A binder for this site on the DUF3077 domain-containing protein faces three kinds of chemistry at once: hydrophobic patches on helices, acidic side chains around them, and a strand whose backbone offers hydrogen bonds. Here the binder is a nanobody. Every verdict comes from evaluating a predicted complex, so structures and outcomes are both computed, not measured.

Target: MKKLVPDPPSSDLSNATTADTPFGTNRMFAVRAGIPAEEALLHACHLLQCAEATVHDAVDHLTLNDRSLMCGAGQHIEIARALIDAVLDGVGVQRIFTPH

Starting nanobody: QVQLVESGGGLVQAGGSLRLSCAASGSISVIYSMGWYRQAPGKERELVAAIRSHGSIEYADSVKGRFTISRDNAKNTVYLQMNSLKPEDTAVYYCNFEQLGLPGGRLVILSYWGKGTPVTVSS

Structure prediction before any mutation:
């Protein structure tokens, strides 16, 4: 199988970087400026994947209203991931096929 | 980097059922999609069913209502339950696993294919 030549990068996403973004109590944490947007988005997807797994596991141990609230949290995570995936699809993230 | 192990194929009579499994192992990152494609002799490979990371599912029109895709995220495994099988479903079924990667600092979809598992539906 022949690997396709990558498409040219999207002008906005492929050149964008993070801004310095303090958060948390007493601004203990920050997103550093200058992180490539694609890398930051991949990390966000990874965190959402981990959160989804946590919710899935927790739902198995809950009943009644607590289960319903946890399922709602799961739905928020699902929607957030879908939004990021839609953006990635829209900018045309390249597929690389691996042989065998 | 990623290895796919398919199972569950074989010979079955029309009207019967089979359940395909595909387990992904190795360097698993952020999953983008998992699914099944099939290729009959003399035909192009076609989508059968796929499930995206966020849960949305797509089926080929020819299998809707008869086939069900599901996944077990803890095992990185995707399943295809095939019911009411027809001779037209005879094909080699291929598992497709896609995940996100950053080779060279560029975000891409890494697409992996299984070796294929033959399914034969006899009349």
């Amino acid at each position: 199988m022949k690997k396709l030549v990558p498409d040219p990068p999207s002008s906005d996403l492929s050149n964008a970087t993070t801004a310095d973004t303090p958060f948390g109590t007493n601004r203990m944490f920050a997103v550093r400026a200058g992180i490539p947007a694609e890398e930051a988005l991949l990390h966000a997807c990874h965190l959402l994947q981990c959160a989804e797994a946590t919710v899935h596991d927790a739902v198995d141990h809950l009943t009644l209203n607590d289960r319903s609230l946890m399922c709602g949290a799961g739905q928020h995570i699902e929607i957030a991931r879908a939004l990021i995936d839609a953006v990635l699809d829209g900018v045309g993230v390249q597929r690389i096929f691996t042989p065998h | 980097q990623v290895q796919l192990v398919e199972s569950g194929g074989g010979l079955v009579q029309a009207g019967g059922s089979l359940r395909l499994s595909c387990a992904a192992s190795g360097s698993i990152s952020v999953i983008y999609s998992m699914g099944w494609y099939r290729q009959a002799p003399g035909k192009e490979r076609e989508l059968v069913a796929a499930i995206r990371s966020h849960g949305s599912i797509e089926y080929a029109d020819s299998v809707k209502g008869r086939f069900t895709i599901s996944r077990d995220n803890a095992k990185n495994t995707v399943y295809l339950q095939m019911n009411s099988l027809k001779p037209e479903d005879t094909a080699v079924y291929y598992c497709n696993f896609e995940q996100l990667g950053l080779p060279g600092g560029r975000l891409v979809i890494l697409s992996y294919w299984g070796k294929g598992t033959p399914v034969t539906v006899s009349s």

Residues are numbered sequentially along each chain, without an antibody numbering scheme. The nanobody's CDR1 and CDR2 loops meet the target's helices, while CDR3 touches both helices and strand. Each step makes substitutions in the reference, the best nanobody so far, which is initially the starting design.

Q: What happens when S53K and L107K put lysines into CDR2 and CDR3?

A: The variant ranks far worse. In the reference, Ser53 hydrogen-bonds to target Arg81 and Asp85, and Leu107 nestles among target Glu38, Leu42, Leu88 and Val93. The variant cannot be placed reliably, but burying a charge in that largely hydrophobic patch is a plausible cost.

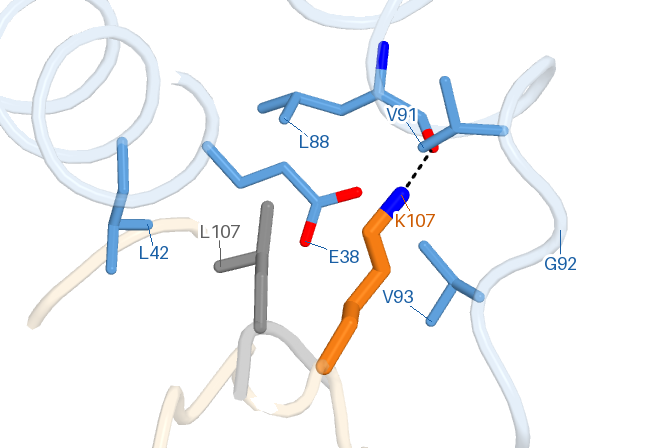
L107K near target Glu38, Leu42, Leu88 and Val93, with the old side chain gray, the new one orange and target residues blue. The close-ups each come from a single predicted structure, whose polar contacts are dashed; the text follows the consensus of the predictions, so the two can differ.

Q: How does Y32N fare alongside I109M?

A: Predicted affinity is far lower. Binder Tyr32 normally hydrogen-bonds to target Asp89, while binder Ile109 rests against target Val93 and Arg95. Asparagine may be too short and methionine too flexible, though the new contacts are uncertain.

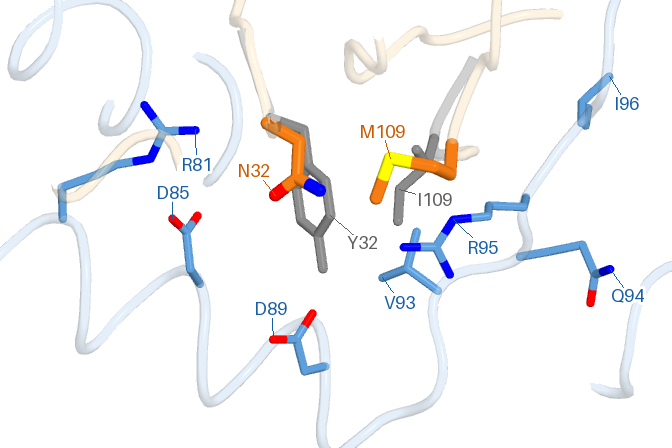
I109M and Y32N overlaid on the reference pose, near target Asp89, Val93 and Arg95.

Q: What do I31E and R52K do?

A: This pair ranks worse. Binder Glu31 keeps isoleucine's backbone hydrogen bonds to target Gln49 and Arg81. Binder Arg52 forms salt bridges with target Asp85 and Asp89, whereas lysine retains only the latter, and binder Tyr32 now leans on Asp85. Either the lost bridge or added negative charge near an acidic surface could contribute.

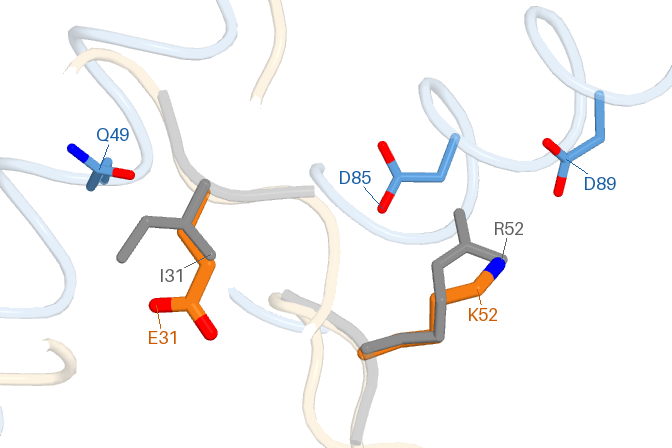
I31E and R52K with target Gln49, Asp85 and Asp89.

Q: And R52T combined with Y112M?

A: They are predicted to destabilize the complex greatly, leaving no dependable binding geometry. Threonine cannot reproduce binder Arg52's salt bridges, and methionine replaces the ring that lies against target Thr98. Their separate effects are unknown.

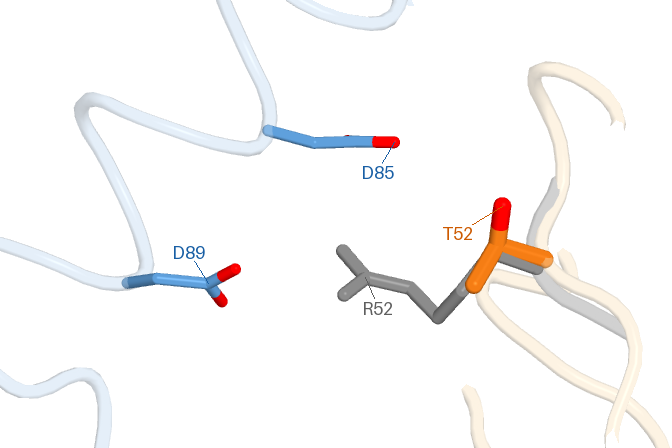
R52T overlaid on the reference pose, beside target Asp85 and Asp89.

Q: What comes of S53P, E98P and S111T?

A: The design underperforms badly in silico, and its placement is unresolved. The prolines remove binder Ser53's hydroxyl and the Glu98 carboxylate that pairs with target Arg95. They may also distort the loops, including the stretch where binder Ser111 bonds to the backbone of target Ile96 and Thr98.

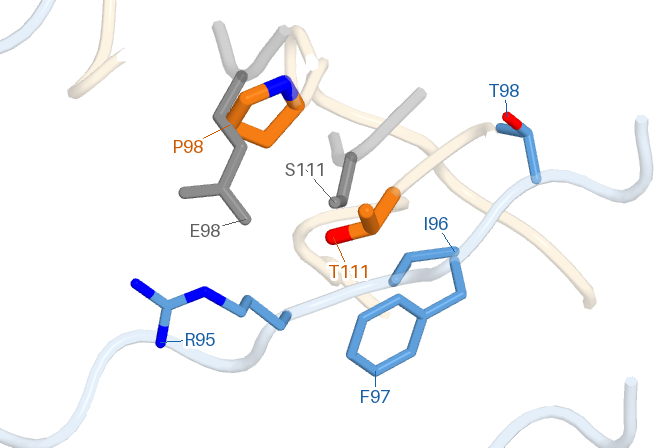
S111T and E98P superimposed on the reference pose, along target Arg95 to Thr98.

Q: How does CDR3 respond to G105D, L107F and S111P?

A: The ranking is far worse, with no trustworthy pose. Proline lacks the amide hydrogen that binder Ser111 can donate in strand pairing. Phenylalanine may crowd binder Leu107's niche, and aspartate could repel target Glu38, which the original glycine just grazes.

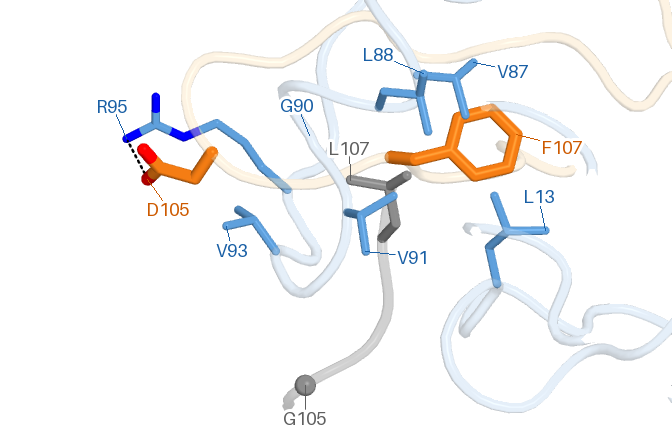
L107F and G105D with target Leu88, Val91, Val93 and Arg95.

Q: What about S29R, I109R and L110P?

A: Predicted affinity falls steeply. In the reference, Ser29's backbone bonds to target Gln49, Ile109 pairs with the backbone of target Gln94 and Ile96, and Leu110 brushes that same Ile96. Proline could disrupt this strand, but the variant's structure is too uncertain to tell.

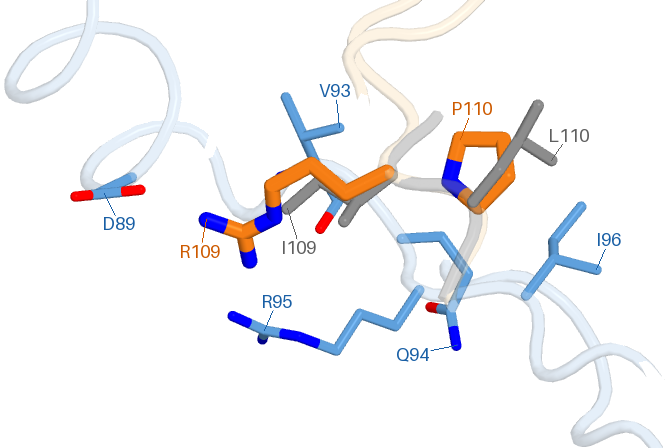
I109R and L110P overlaid on the reference pose, near target Val93 to Ile96.

Q: Where do I31L and I109S leave the design?

A: It ranks far below the reference and has no clear docking arrangement. Leucine could in principle preserve binder Ile31's backbone bonds. Serine, however, offers much less hydrophobic surface to target Val93 and Arg95, a possible reason for the drop.

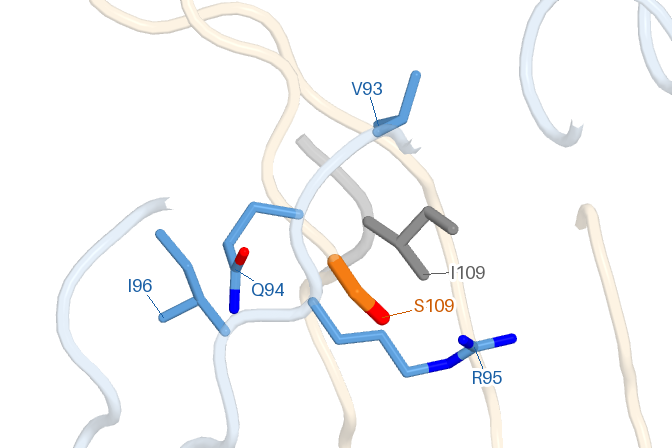
I109S superimposed on the reference pose, beside target Val93 to Ile96.

Q: What is the effect of L102P with R106Y?

A: The complex is predicted to be much less stable, and its geometry becomes doubtful. Binder Leu102 ordinarily touches target Glu39 and Leu42, and binder Arg106 forms a salt bridge with target Glu38. Tyrosine lacks that positive charge, while proline may reshape the loop.

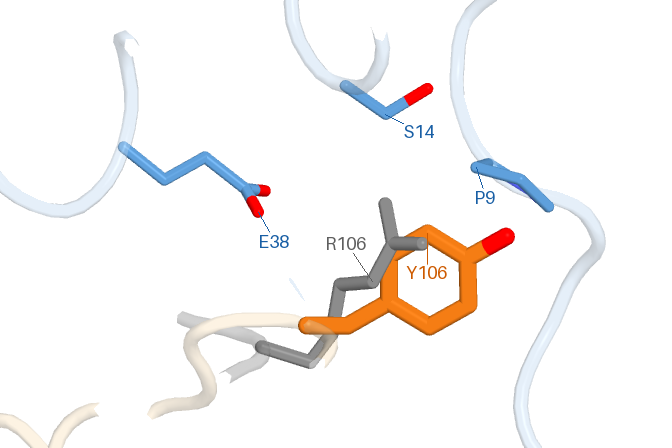
R106Y overlaid on the reference pose, with target Pro9, Ser14 and Glu38.

Q: How does R52K perform when paired with V30N?

A: It underperforms by a wide margin in silico, without a reliable pose. Binder Val30 sits against target Leu42, Cys45 and His46, where polar asparagine may fit poorly. The milder result with I31E and R52K points toward V30N without isolating it.

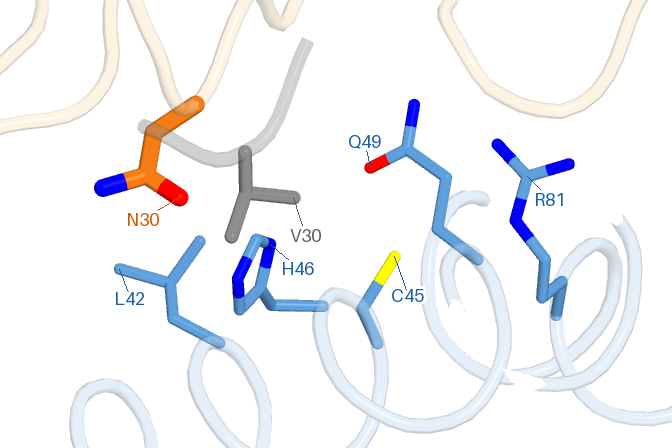
V30N among target Leu42, Cys45 and His46.

Q: What do two leucines, I31L and E98L, bring?

A: They bring far lower predicted affinity and an unsettled placement. Leucine cannot replace binder Glu98's salt bridge to target Arg95. Still, both variants containing I31L fare badly, so that conservative-looking substitution may also matter.

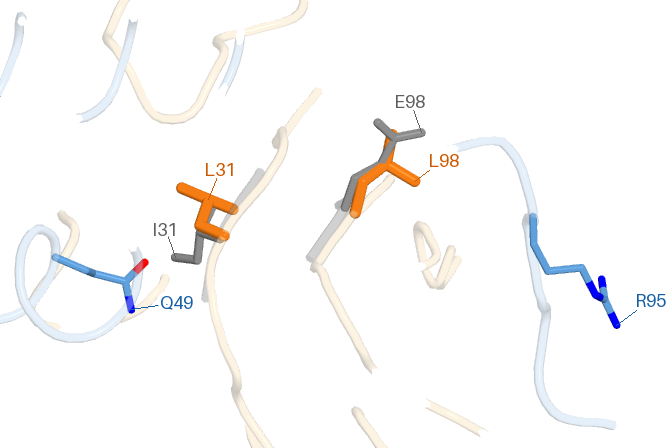
I31L and E98L with target Gln49 and Arg95.

Q: How do V30S, P103L and S111D compare with the reference?

A: They rank far worse, and the new contacts cannot be trusted. Serine gives up binder Val30's hydrophobic bulk, while aspartate puts a charge where binder Ser111 meets target Phe97. Either could hurt. Binder Pro103 has only a glancing contact with target Ile96 to lose.

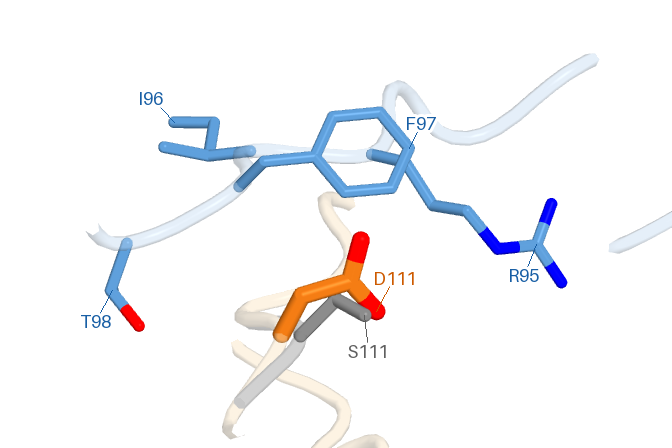
S111D overlaid on the reference pose, along target Arg95 to Thr98.

Q: What follows from Y32W and S53G?

A: The variant ranks better and becomes the reference. Binder Trp32 exchanges tyrosine's hydrogen bond for broad contact with target Asp85, Leu88 and Asp89. Binder Gly53 gives up serine's bonds to target Arg81 and Asp85, and binder Arg52 loses its Asp85 bridge. The larger ring plausibly outweighs these losses, although glycine's flexibility might help too.

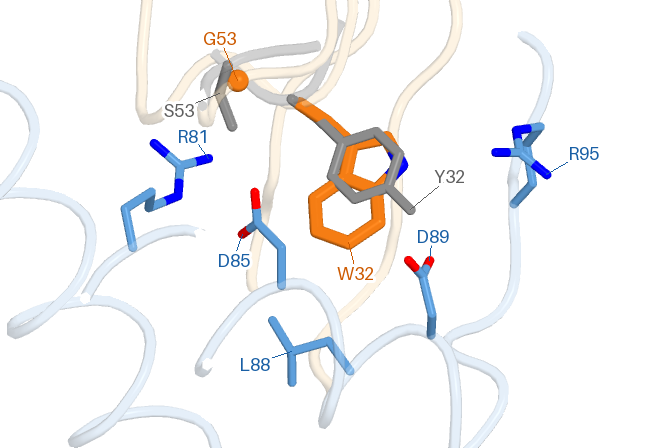
Y32W and S53G with target Arg81, Asp85, Leu88 and Asp89.

Q: What happens on adding G53F, I109L and S111T?

A: Predicted affinity is lower, so the reference stands. Binder Phe53 makes fuller contact than glycine, against target Gln49, Glu52 and Arg81, and binder Arg52 regains its second bridge. However, binder His54 loses contact with target Arg81, and framework Arg71 loses its salt bridge to target Glu52, perhaps through crowding. In CDR3, Leu109 and Thr111 preserve strand pairing but give up contact with target Val93 and Arg95, respectively.

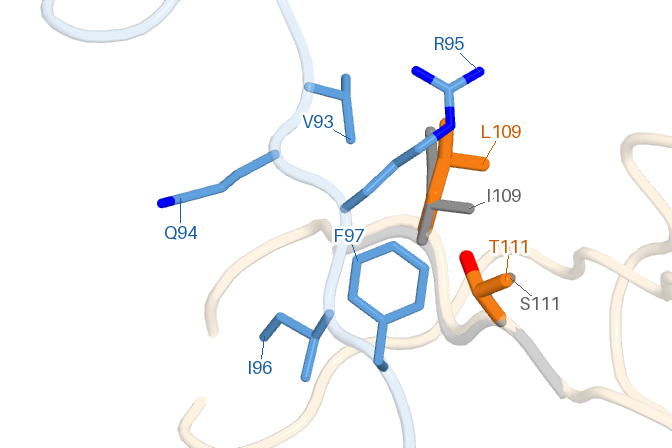
S111T and I109L along target Val93 to Phe97.

Q: What do two alanines, L100A and S111A, do?

A: They are predicted to destabilize the complex severely. Yet binder Ala100 still touches target Leu42, binder Ala111 keeps its backbone bonds, and binder Arg52 again bridges to target Asp85. Binder positions 98 and 111 lose packing against target Arg95, as does binder Trp32 against target Asp85 and Asp89. A looser fit may contribute, but the contacts only partly explain so large a drop.

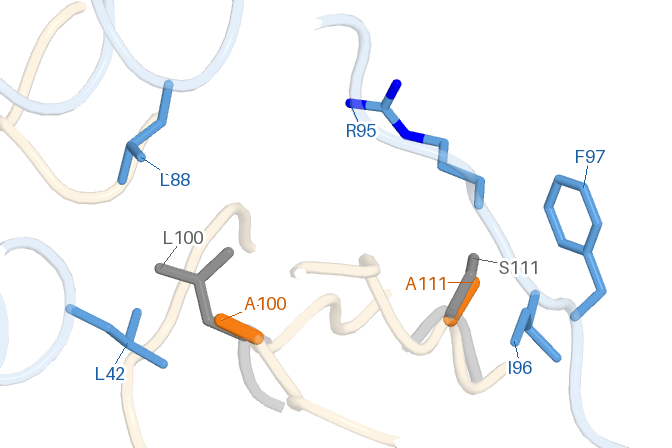
S111A and L100A with target Leu42, Arg95 and Phe97.

Q: How does a step with S29F, G101L and P103L turn out?

A: It outperforms the reference in silico, and all three substitutions are kept. Binder Phe29 retains serine's backbone bond to target Gln49 and lays its ring against target Leu42 and His46. Binder Leu101 and Leu103, replacing residues without steady contacts, skim target Leu42 and Ile96, respectively, while binder Leu110 settles against Ile96. Wider hydrophobic coverage is a likely explanation, though no single substitution can take the credit.

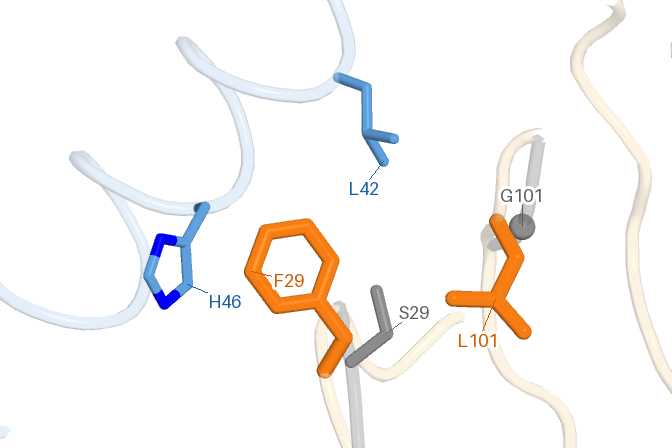
S29F and G101L beside target Leu42 and His46.

The best design overall carries S29F, Y32W, S53G, G101L and P103L, and ranks far better than the start, with a confidently predicted interface.

Final nanobody: QVQLVESGGGLVQAGGSLRLSCAASGSIFVIWSMGWYRQAPGKERELVAAIRGHGSIEYADSVKGRFTISRDNAKNTVYLQMNSLKPEDTAVYYCNFEQLLLLGGRLVILSYWGKGTPVTVSS

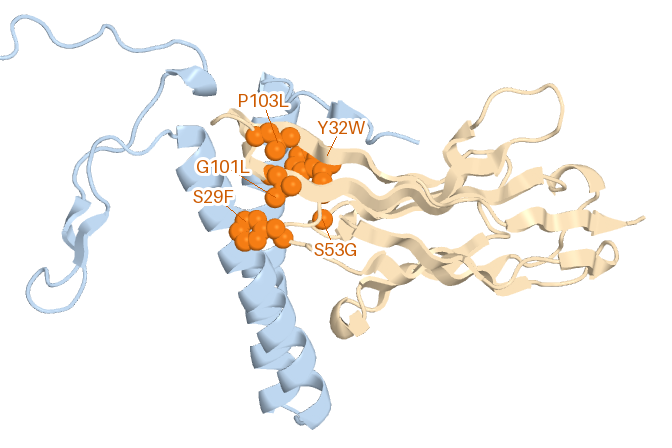
The final complex, with the target pale blue, the binder pale orange and side chains that differ from the start as orange spheres.

On the target's helices, the predictions favor hydrophobic cover. Binder Phe29, Val30, Leu100, Leu102 and Leu107 gather around target Leu42, while the large ring of binder Trp32 reaches target Leu88. Along the target's strand, they favor backbone pairing through binder positions 109 and 111, with a branched isoleucine at the first and a small serine at the second. Binder Val108 and Leu110 add nonpolar contact with target Ile96.

Complementary polar groups complete the favored interface: binder Arg52, Glu98 and Arg106 pair with target Asp89, Arg95 and Glu38, respectively, and binder His54 hydrogen-bonds to target Asp85. An extra salt bridge to that aspartate does not ensure a better ranking.

Because substitutions come in groups, the warnings are inferences. The predictions disfavor new prolines in CDR3, polar replacements at binder positions 30, 107 and 109, and removal of the paired charges. Added bulk looks most promising where it extends packing and leaves the strand pairing and neighboring hydrophobic contacts intact.